Refining an antibody Fv against a Paenibacillus helix-turn-helix regulator

A protein surface that mixes exposed hydrocarbon with charged side chains poses a chemical problem. A binder gains by covering the greasy parts, but in doing so it strips water from nearby charges, which then need new partners. The target here, a helix-turn-helix transcriptional regulator from Paenibacillus, offers such a site, with leucines and valine set among glutamates, lysine and arginine. All the structures and binding effects described here come from a prediction model, and none from a laboratory measurement.

Target sequence: MNNNDDKGYTGVRIKEARELKRLAQEQVAVLVDTSVRHYQRIEAGQDIPNVILALEICRVLEIDPRDVEEWQDSSKRPRRRRSLE

Starting Fv: VH: EVQLQESGPSLVKPSQTLSLTCSVTGDSVTRYVWSWIRKFPGNKLEYMGYINIFGDTGYHPSLKSRISITRDTSKNQYYLQLNSVTTEDTATYYCASESGGVWGAGTTVTVSS VL: DIVLTQSPATLSVTPGDSVSLSCRASQSIGRSLHWYQQKSHESPRLLIKYASILVSGIPSRFSGSGSGTDFTLSINSVETEDFGMYFCQQFTSSSTTFGGGTKLEIK

This is the structural model for those sequences.
């Protein structure tokens, strides 16, 4: 590994980015047009947002979606597209 | 691109109020969280406070009784007011985005009789 | 209140040396830490955000690591333009503070 301490890519947690923006969870939920409860579950890593909501969260928090630590765990998402007819 | 420029007096007498303006160009003052930071002689930085996109403010506890940060959307500016200054308020004052990515050039304010 | 202790206060090196600058927080701050450079007569320049994310346009010789209480800024093969002050900043919901700085100077 080129960066053994860091594995090359370390992310940002959504909560850290929100705190830097000086926003309450309720305020982010308003800005991205979702419920406070749904936003709280996303920030806790319990829900994965759809791509539109994910991009809106990242726009509001000024972070790259590829850096979001809560979304880098592929065990919570399909690894391969399923075959469809 | 977003640019910031501080303006205001370079000399203020003790007990007076220090008032500084940050002029924002390249985007709306309501789009980002803005802060005031000062650097004392001796290269020590102090975060003074912020104003967020909703207009909410937060201040350093040691300054809370005498600091105010406000904004004017029609002029695309935000402001620092620091009441009852002493010589210990002599510093270079910066306006900056809270993300830390954009800083003004800084303005040096001396508090002296 | 969260105190950031930067060490060493001054680091004297020759161009080409690799160096590490330390920032230690008095309590855990996760990865809520930025690193800045400030050269003489200039405004601070953001180098690293969230402890380890290199800012676009900053040379790849800069890197950051750490989480919780112990953080490191590394400069691989220092160049003459790198001399100046380096500050860490924490931004938890309870406070925002800067470290005391490390001066990187030519030996």
């Amino acid at each position: 590994m080129n960066n053994n301490d860091d594995k090359g890519y370390t992310g940002v947690r959504i909560k850290e980015a929100r705190e830097l923006k000086r926003l309450a969870q309720e305020q982010v939920a308003v800005l991205v047009d979702t419920s406070v409860r749904h936003y709280q579950r996303i920030e806790a890593g319990q829900d994965i947002p759809n791509v539109i909501l994910a991009l809106e969260i990242c726009r509001v928090l000024e972070i790259d979606p590829r850096d979001v630590e809560e979304w880098q765990d592929s065990s919570k998402r399909p690894r391969r597209r399923r075959s469809l007819e | 691109e977003v640019q910031l420029q501080e303006s205001g007096p370079s000399l203020v007498k003790p007990s007076q109020t220090l008032s500084l303006t940050c002029s924002v160009t390249g985007d709306s003052v309501t789009r980002y969280v803005w802060s005031w930071i000062r650097k004392f002689p001796g290269n020590k930085l102090e975060y003074m406070g912020y104003i967020n996109i909703f207009g909410d403010t937060g201040y350093h506890p040691s300054l809370k009784s005498r600091i105010s940060i406000t904004r004017d959307t029609s002029k695309n500016q935000y402001y620092l007011q620091l009441n009852s200054v002493t010589t210990e308020d002599t510093a270079t004052y910066y306006c900056a985005s809270e993300s830390g990515g954009v800083w003004g050039a800084g303005t040096t304010v001396t508090v002296s009789s | 209140d969260i105190v950031l202790t930067q060490s060493p206060a001054t680091l004297s090196v020759t161009p080409g040396d690799s160096v590490s600058l330390s920032c230690r927080a008095s309590q855990s701050i996760g990865r809520s830490l930025h690193w800045y450079q400030q050269k003489s007569h200039e405004s601070p320049r953001l180098l690293i955000k969230y402890a380890s994310i290199l800012v676009s346009g900053i040379p790849s010789r800069f890197s950051g690591s750490g989480s919780g209480t112990d953080f490191t800024l590394s400069i691989n093969s220092v160049e003459t333009e790198d001399f100046g002050m380096y500050f860490c900043q924490q931004f938890t919901s309870s406070s925002t503070t800067f470290g005391g700085g490390t001066k990187l100077e030519i030996k």

Numbering runs sequentially along each chain and follows no antibody scheme. Binder residues carry the prefix VH or VL, and residues without a prefix belong to the target.

In the starting model, VH gathers around target K21, R22, L23, Q27 and L31. VL covers the stretch from T10 to L20 and also reaches R22. Each step mutates the best design so far and is compared with it.

1. VL S32H replaces a CDR-L1 serine that only grazes target E16 and E19. Predicted affinity declines sharply from the starting design, which is retained. The histidine rests against E16, but neighboring VL R31 loses its hydrogen bonds to the G11 backbone and to E16. The ring probably needs more room than the loop can give without shifting.

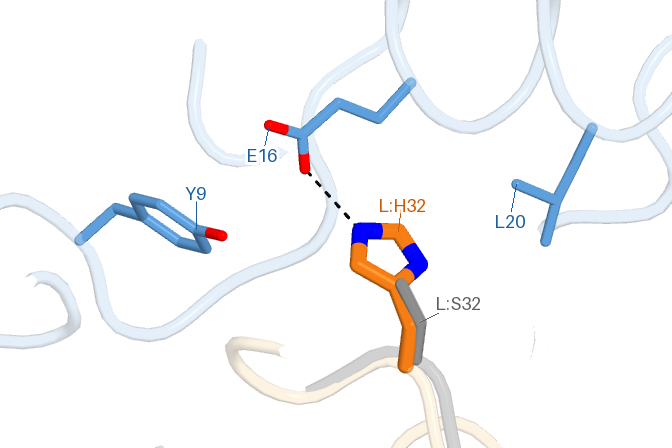
VL S32H near target Y9, E16 and L20, with the old binder laid onto the new pose; close-ups show old side chains in gray, new ones in orange and target residues in blue. Throughout, dashed lines are the polar contacts of just the one model drawn; the text counts only contacts that most of the models share.

2. VH Y50L and VL S52A change a CDR-H2 tyrosine lying against target R22 and a CDR-L2 serine hydrogen-bonded to T10. Applied to the best design so far, the pair is predicted to disfavor binding and is dropped. Both new residues still touch their partners, but alanine cannot make the hydrogen bond, and framework VH Y47 loses its own bond to R22. Leucine may support an arginine less well than an aromatic face does, though either mutation could be responsible.

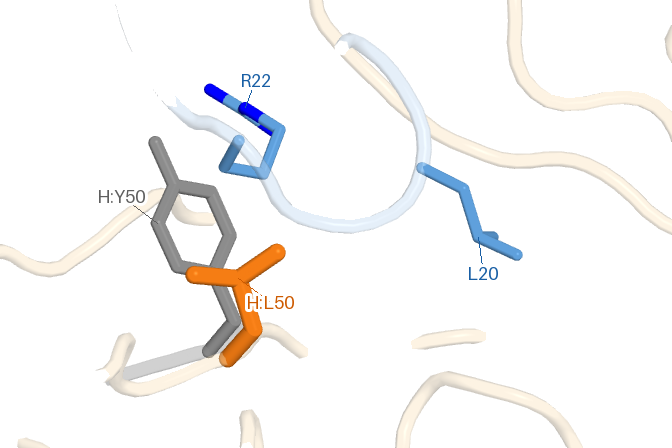
VH Y50L with target L20 and R22.

3. VH V33I adds one carbon to a CDR-H1 valine that sits against target K21 and R22. This binder is predicted to bind far more weakly than the best design so far and is discarded. The model cannot place it reliably, so there are no new contacts to interpret. Such a large response to a small addition suggests that the position has little spare room.

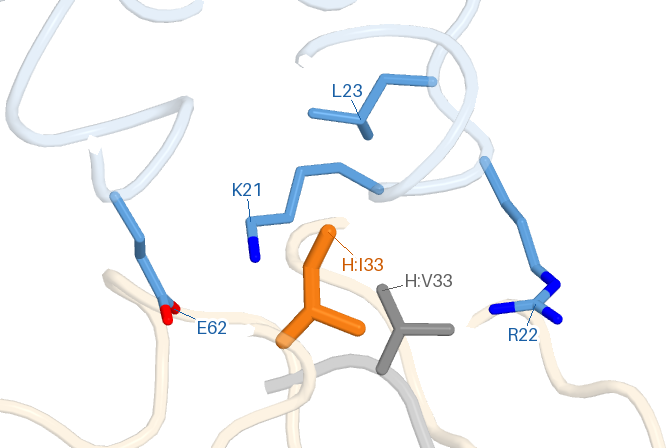
VH V33I with target K21, R22, L23 and E62.

4. VH Y50S/I53M/E98L alters the tyrosine against target R22, a CDR-H2 isoleucine on L23, and a CDR-H3 glutamate that touches L20 and forms a salt bridge with R22. For binding to the target, the combination is computed to be detrimental and is not kept. The methionine reaches L23, L31 and V60, but the serine makes no lasting contact and the leucine merely brushes K21 and E62. With the VH Y47 hydrogen bond also gone, R22 loses much of its support, which may outweigh the wider hydrophobic contact.

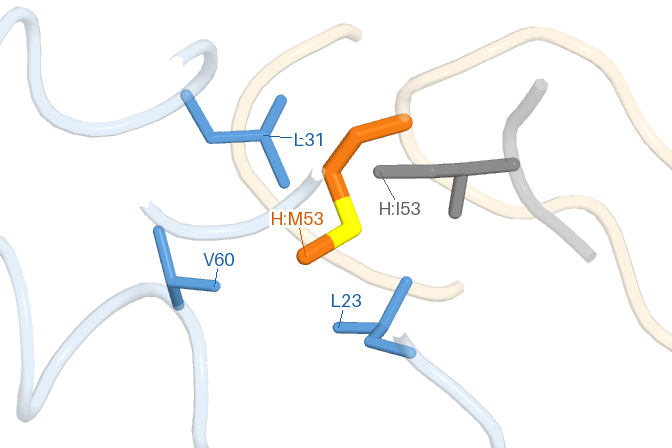
VH I53M with target L23, L31 and V60.

5. VH Y50W/N52P and VL T96P all involve target R22: the tyrosine leans on it, the asparagine hydrogen-bonds to its backbone, and the CDR-L3 threonine also hydrogen-bonds to it. Predicted affinity falls steeply, and the starting design stands. No dependable pose emerges. Prolines cannot donate hydrogen bonds and tryptophan adds bulk, so there are several plausible causes that this step cannot separate.

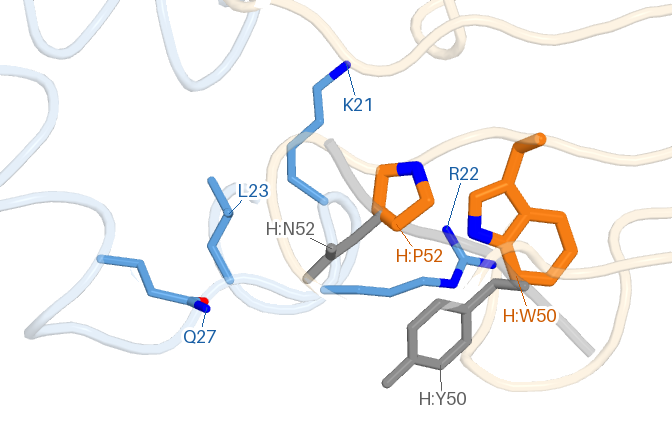
VH Y50W/N52P with target K21, R22, L23 and Q27.

6. VH V33A/G58N shrinks the valine beside target K21 and R22 and replaces a CDR-H2 glycine that has no regular target contact. Applied to the best design so far, the pair is predicted to be roughly binding-neutral and is not adopted. The alanine only skims K21, the asparagine stays clear of the target, and VL R31 loses a salt bridge with E69 along with its proximity to R13. Together with step 3, this suggests that VH position 33 tolerates shrinking better than growing.

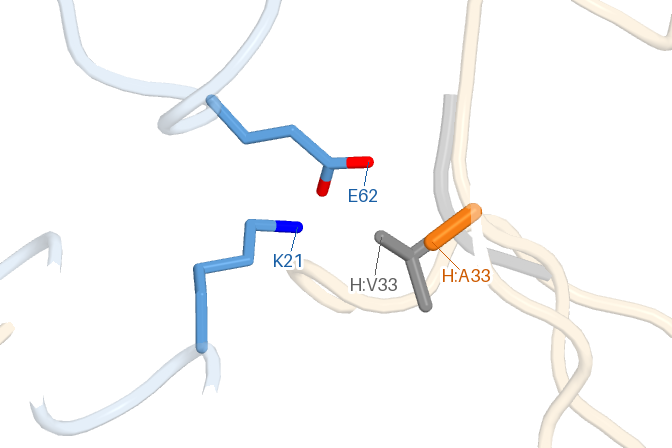
VH V33A near target K21 and E62, with the old binder laid onto the new pose.

7. VH Y50D and VL S93R put charges in place of the tyrosine on target R22 and a CDR-L3 serine touching E19. This binder is expected to bind much more weakly than the best design so far and is set aside. The model finds no trustworthy placement. Each new charge complements its neighbor on paper, but a salt bridge also needs the right distance and angle to repay the loss of water.

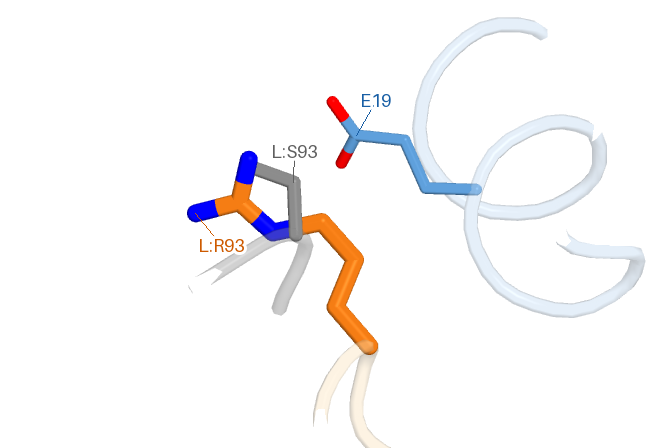
VL S93R with target E19.

8. VH Y32L and VL Y50L/S93T replace a CDR-H1 tyrosine on target E62, a CDR-L2 tyrosine spanning V12, E16, A17 and L20, and the serine by E19. For binding to the target, the set is predicted to be strongly detrimental and is dropped. Neither leucine keeps a consistent contact, and the threonine just reaches R22. Losing the broad footprint of VL Y50 is a likely cost, although it is not tested alone.

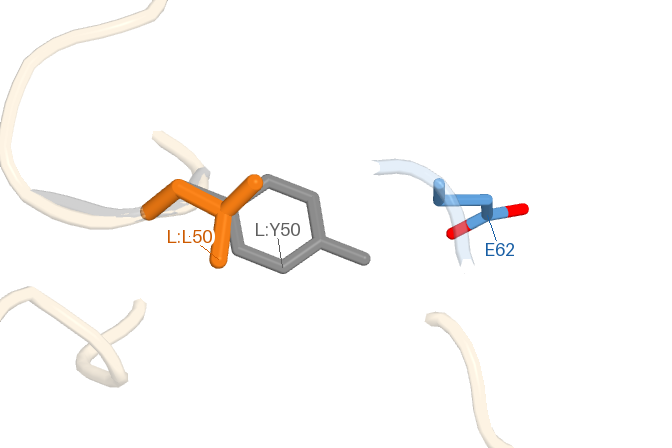
VL Y50L, with target E62 drawn and the old binder laid onto the new pose.

9. VH E98T and VL R31S remove two charges. The glutamate touches target L20 and pairs with R22. The arginine hydrogen-bonds to the G11 backbone, bonds to E16 through its own backbone and pairs with E69, but it also lies near the positive R13. Predicted affinity improves, and this variant becomes the best design so far. The threonine keeps contact with L20 and the serine keeps the backbone bond to E16, while both salt bridges and the VH Y47 bond to R22 disappear. Relief of repulsion from R13, or no longer holding a carboxylate against L20, could explain the gain, but the two effects are not separated.

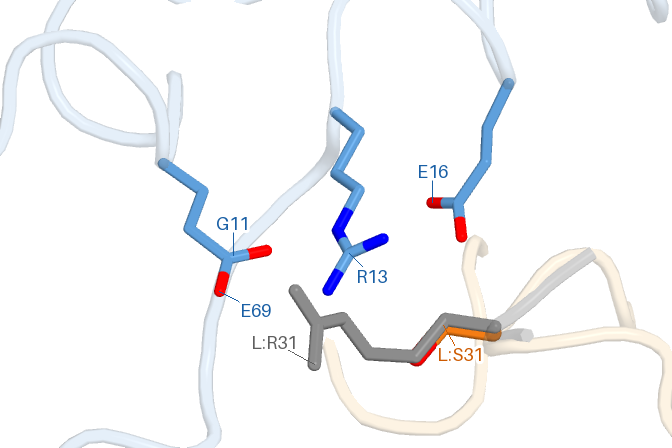
VL R31S with target G11, R13, E16 and E69.

10. VH V33P/S99T and VL T92H change the valine by target K21 and R22, a CDR-H3 serine lightly touching L20, K21 and E62, and a CDR-L3 threonine whose backbone bonds to R22. Applied to the best design so far, the trio is predicted to favor binding, and all three mutations are carried forward. The proline sits on K21, VH T99 settles against L20, and the histidine grazes E19. VH T98 now hydrogen-bonds to the L20 backbone, and VH Y47 regains its bond to R22. The loops seem to seat better as a group, with no single mutation clearly responsible.

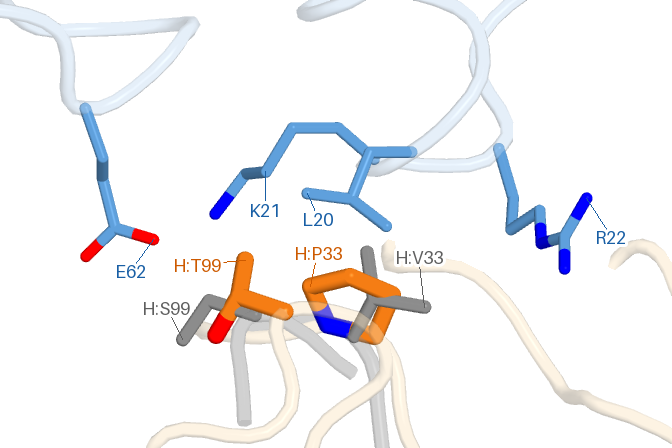
VH V33P/S99T with target L20, K21, R22 and E62.

11. VL S32K lengthens the serine that brushes target E16 and gives it a positive charge. This binder is predicted to bind more weakly than the best design so far and is discarded. The lysine lies against E16 without forming a salt bridge, while VL S31 loses its backbone bond and VL F91 its contact with that glutamate. As in step 1, a larger residue appears to disturb its neighbors.

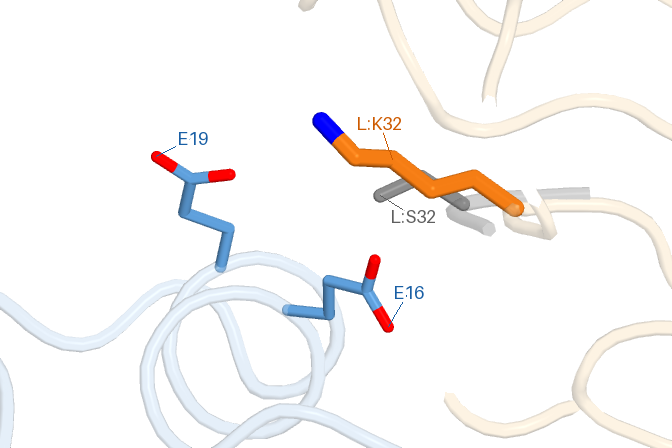
VL S32K with target E16 and E19.

12. VH F54W and VL I53N replace a CDR-H2 phenylalanine covering target L23, Q27 and L31 and a CDR-L2 isoleucine touching D67. For binding to the target, the pair is computed to be highly detrimental and is not kept. The tryptophan gains V30 but leaves L23, VH N52 loses a hydrogen bond to Q27, and the new asparagine hardly reaches V12. The larger ring may fit the patch poorly, and the loss of a hydrophobic side chain in VL may add to the cost.

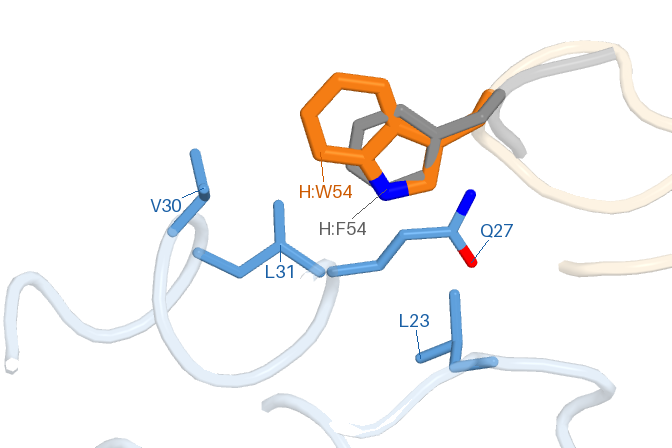
VH F54W with target L23, Q27, V30 and L31.

13. VH Y50F/D56E and VL Y50H make conservative changes to the tyrosine on target R22, a CDR-H2 aspartate hydrogen-bonded to Q27, and the tyrosine across V12, E16, A17 and L20. Predicted affinity declines, so the step 10 design stays. The new VH residues preserve their predecessors' contacts, though VH N52 again loses Q27. The histidine holds only V12 and A17, making reduced coverage of E16 and L20 a plausible cause.

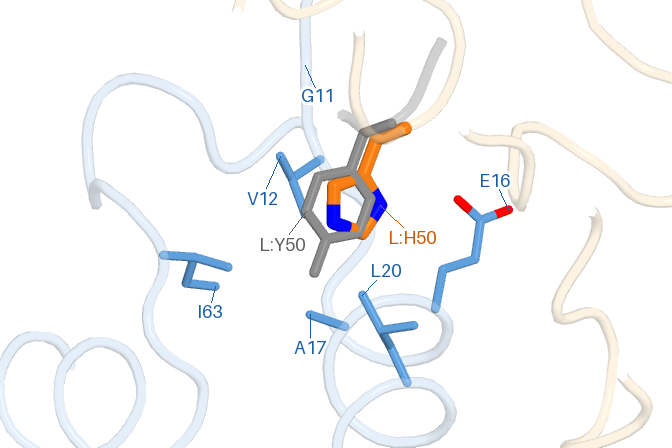
VL Y50H with target G11, V12, E16, A17, L20 and I63.

14. VH F54R and VL Y50N put polar residues in place of the rings that cover target L23, Q27 and L31 and the V12 to L20 patch. Applied to the best design so far, they are predicted to disfavor binding heavily and are dropped. The pose becomes too uncertain to read. Presumably the largely hydrophobic patches are poorly served by side chains that prefer water.

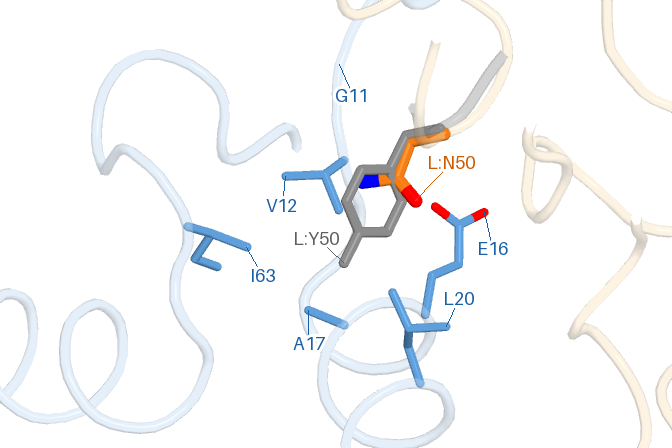
VL Y50N near target G11, V12, E16, A17, L20 and I63, with the variant laid onto the earlier design's pose.

15. VL S31T/H92S/T96I changes the serine whose backbone bonds to target E16, the histidine grazing E19, and the threonine hydrogen-bonded to R22. This binder is expected to bind more weakly than the best design so far and is set aside. VL T31 adds a hydrogen bond to E16, and VL S92 remains marginal. The isoleucine touches R22 but cannot hydrogen-bond to it, and VH Y47 loses its bond as well. A new bond from the VL F91 backbone apparently does not compensate for the loss of these polar partners.

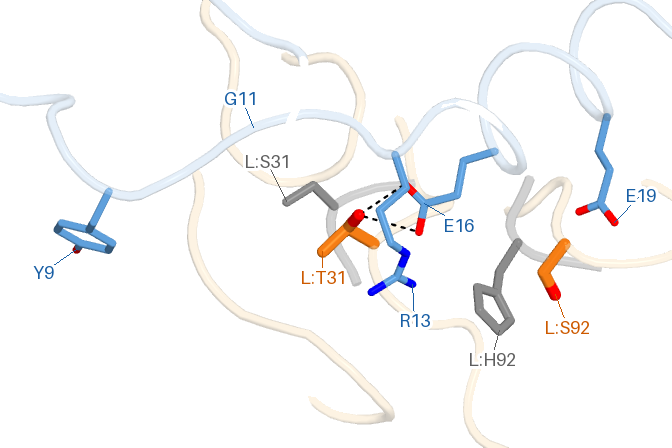
VL S31T/H92S with target Y9, G11, R13, E16 and E19.

16. VL Y50K/F91N replaces the tyrosine over target V12, E16, A17 and L20 and a CDR-L3 phenylalanine against E16 and L20. For binding to the target, this is predicted to be severely detrimental, and neither mutation is kept. The lysine only skims the patch and the asparagine retains just L20, while VH T98 and VH T99 lose their contacts with that leucine. The rings may help hold L20 where both chains can engage it.

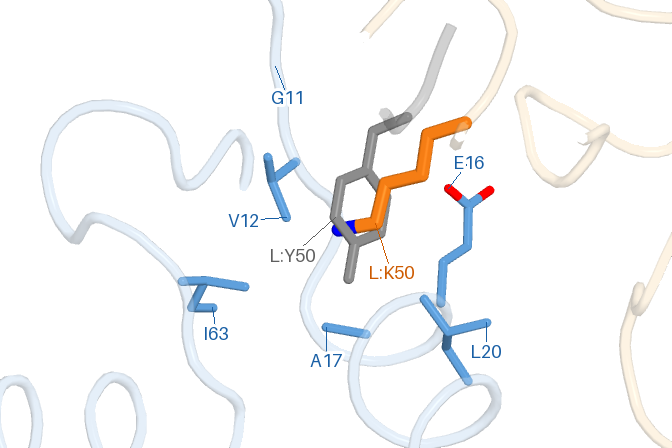
VL Y50K with target G11, V12, E16, A17, L20 and I63.

17. VL T96D puts a carboxylate in place of the threonine that hydrogen-bonds to target R22. Predicted affinity improves, making this the best design so far. The aspartate forms a salt bridge with R22, and VL S94 gains a hydrogen bond to the E19 backbone. This mutation is tested alone, so the gain belongs to it. The threonine was already within bonding distance, which probably lets a similarly short acid pair with the arginine at little cost.

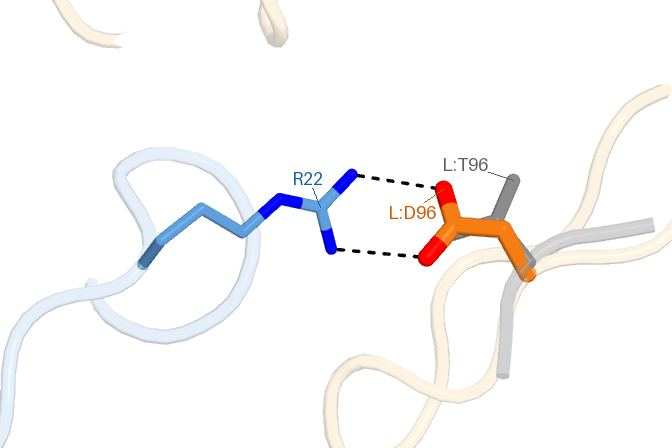
VL T96D with target R22.

18. VL S31R/D96S restores the original arginine at the position whose backbone bonds to target E16 and replaces the aspartate paired with R22. Applied to the best design so far, the pair is predicted to disfavor binding and is dropped. The arginine recovers its salt bridge with E69, but the serine scarcely reaches R22. The VH Y47 bond to R22 and the bonds from VL S93 and VL S94 to E19 also vanish. In light of step 17, losing the aspartate likely accounts for at least part of the decline.

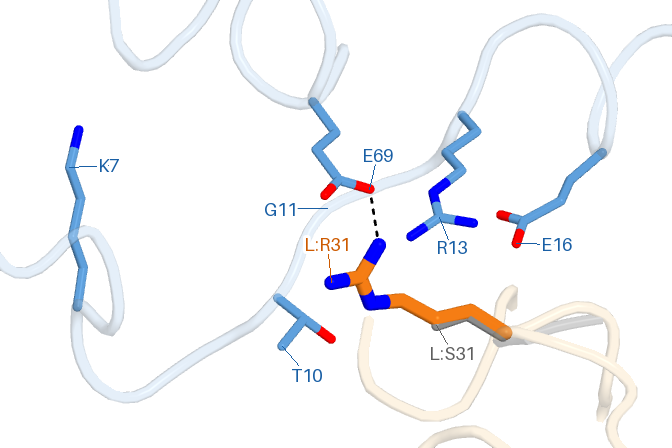
VL S31R with target K7, T10, G11, R13, E16 and E69.

The best design overall is the one from step 17, carrying VH V33P/E98T/S99T and VL R31S/T92H/T96D. It is predicted to bind far better than the starting Fv, and its interface is modelled with confidence.

Final Fv: VH: EVQLQESGPSLVKPSQTLSLTCSVTGDSVTRYPWSWIRKFPGNKLEYMGYINIFGDTGYHPSLKSRISITRDTSKNQYYLQLNSVTTEDTATYYCASTTGGVWGAGTTVTVSS VL: DIVLTQSPATLSVTPGDSVSLSCRASQSIGSSLHWYQQKSHESPRLLIKYASILVSGIPSRFSGSGSGTDFTLSINSVETEDFGMYFCQQFHSSSDTFGGGTKLEIK

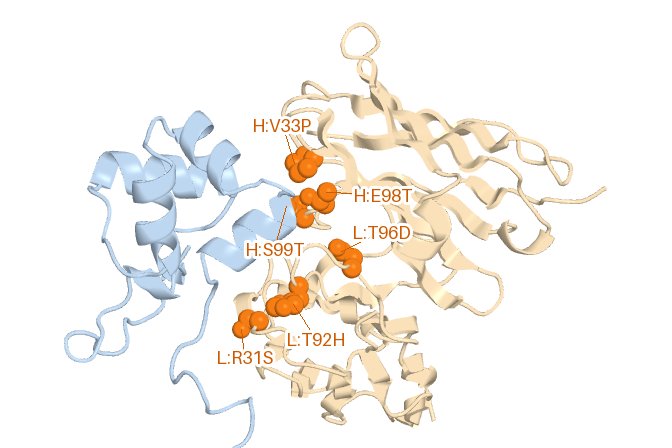
The whole final complex, with the target in pale blue, the binder in pale orange and the side chains that differ from the start as orange spheres.

The predictions favor a binder organized around target R22 and L20. R22 is best served by a short acid at VL 96, with tyrosines at VH 47 and VH 50 beside it and VH N52 bonding to its backbone. L20 is covered by VL Y50 and VL F91, joined by threonines at VH 98 and VH 99. On the flank, VH I53 and VH F54 cover L23 and L31, while VH N52 and VH D56 hydrogen-bond to Q27. Every variant that replaces VH Y50, VH F54 or VL Y50 has lower predicted affinity, although each also carries other mutations.

The predictions also favor compact residues at the tight spots: serine at VL 31 and VL 32 near target E16, and proline at VH 33 against K21, with valine or alanine apparently tolerated there. They argue against adding bulk at VL 32 or VH 33, exchanging the aromatic rings for polar side chains, and introducing a charge merely because an opposite one is nearby. The one added charge with a clear predicted benefit sits where a hydrogen bond to R22 already existed.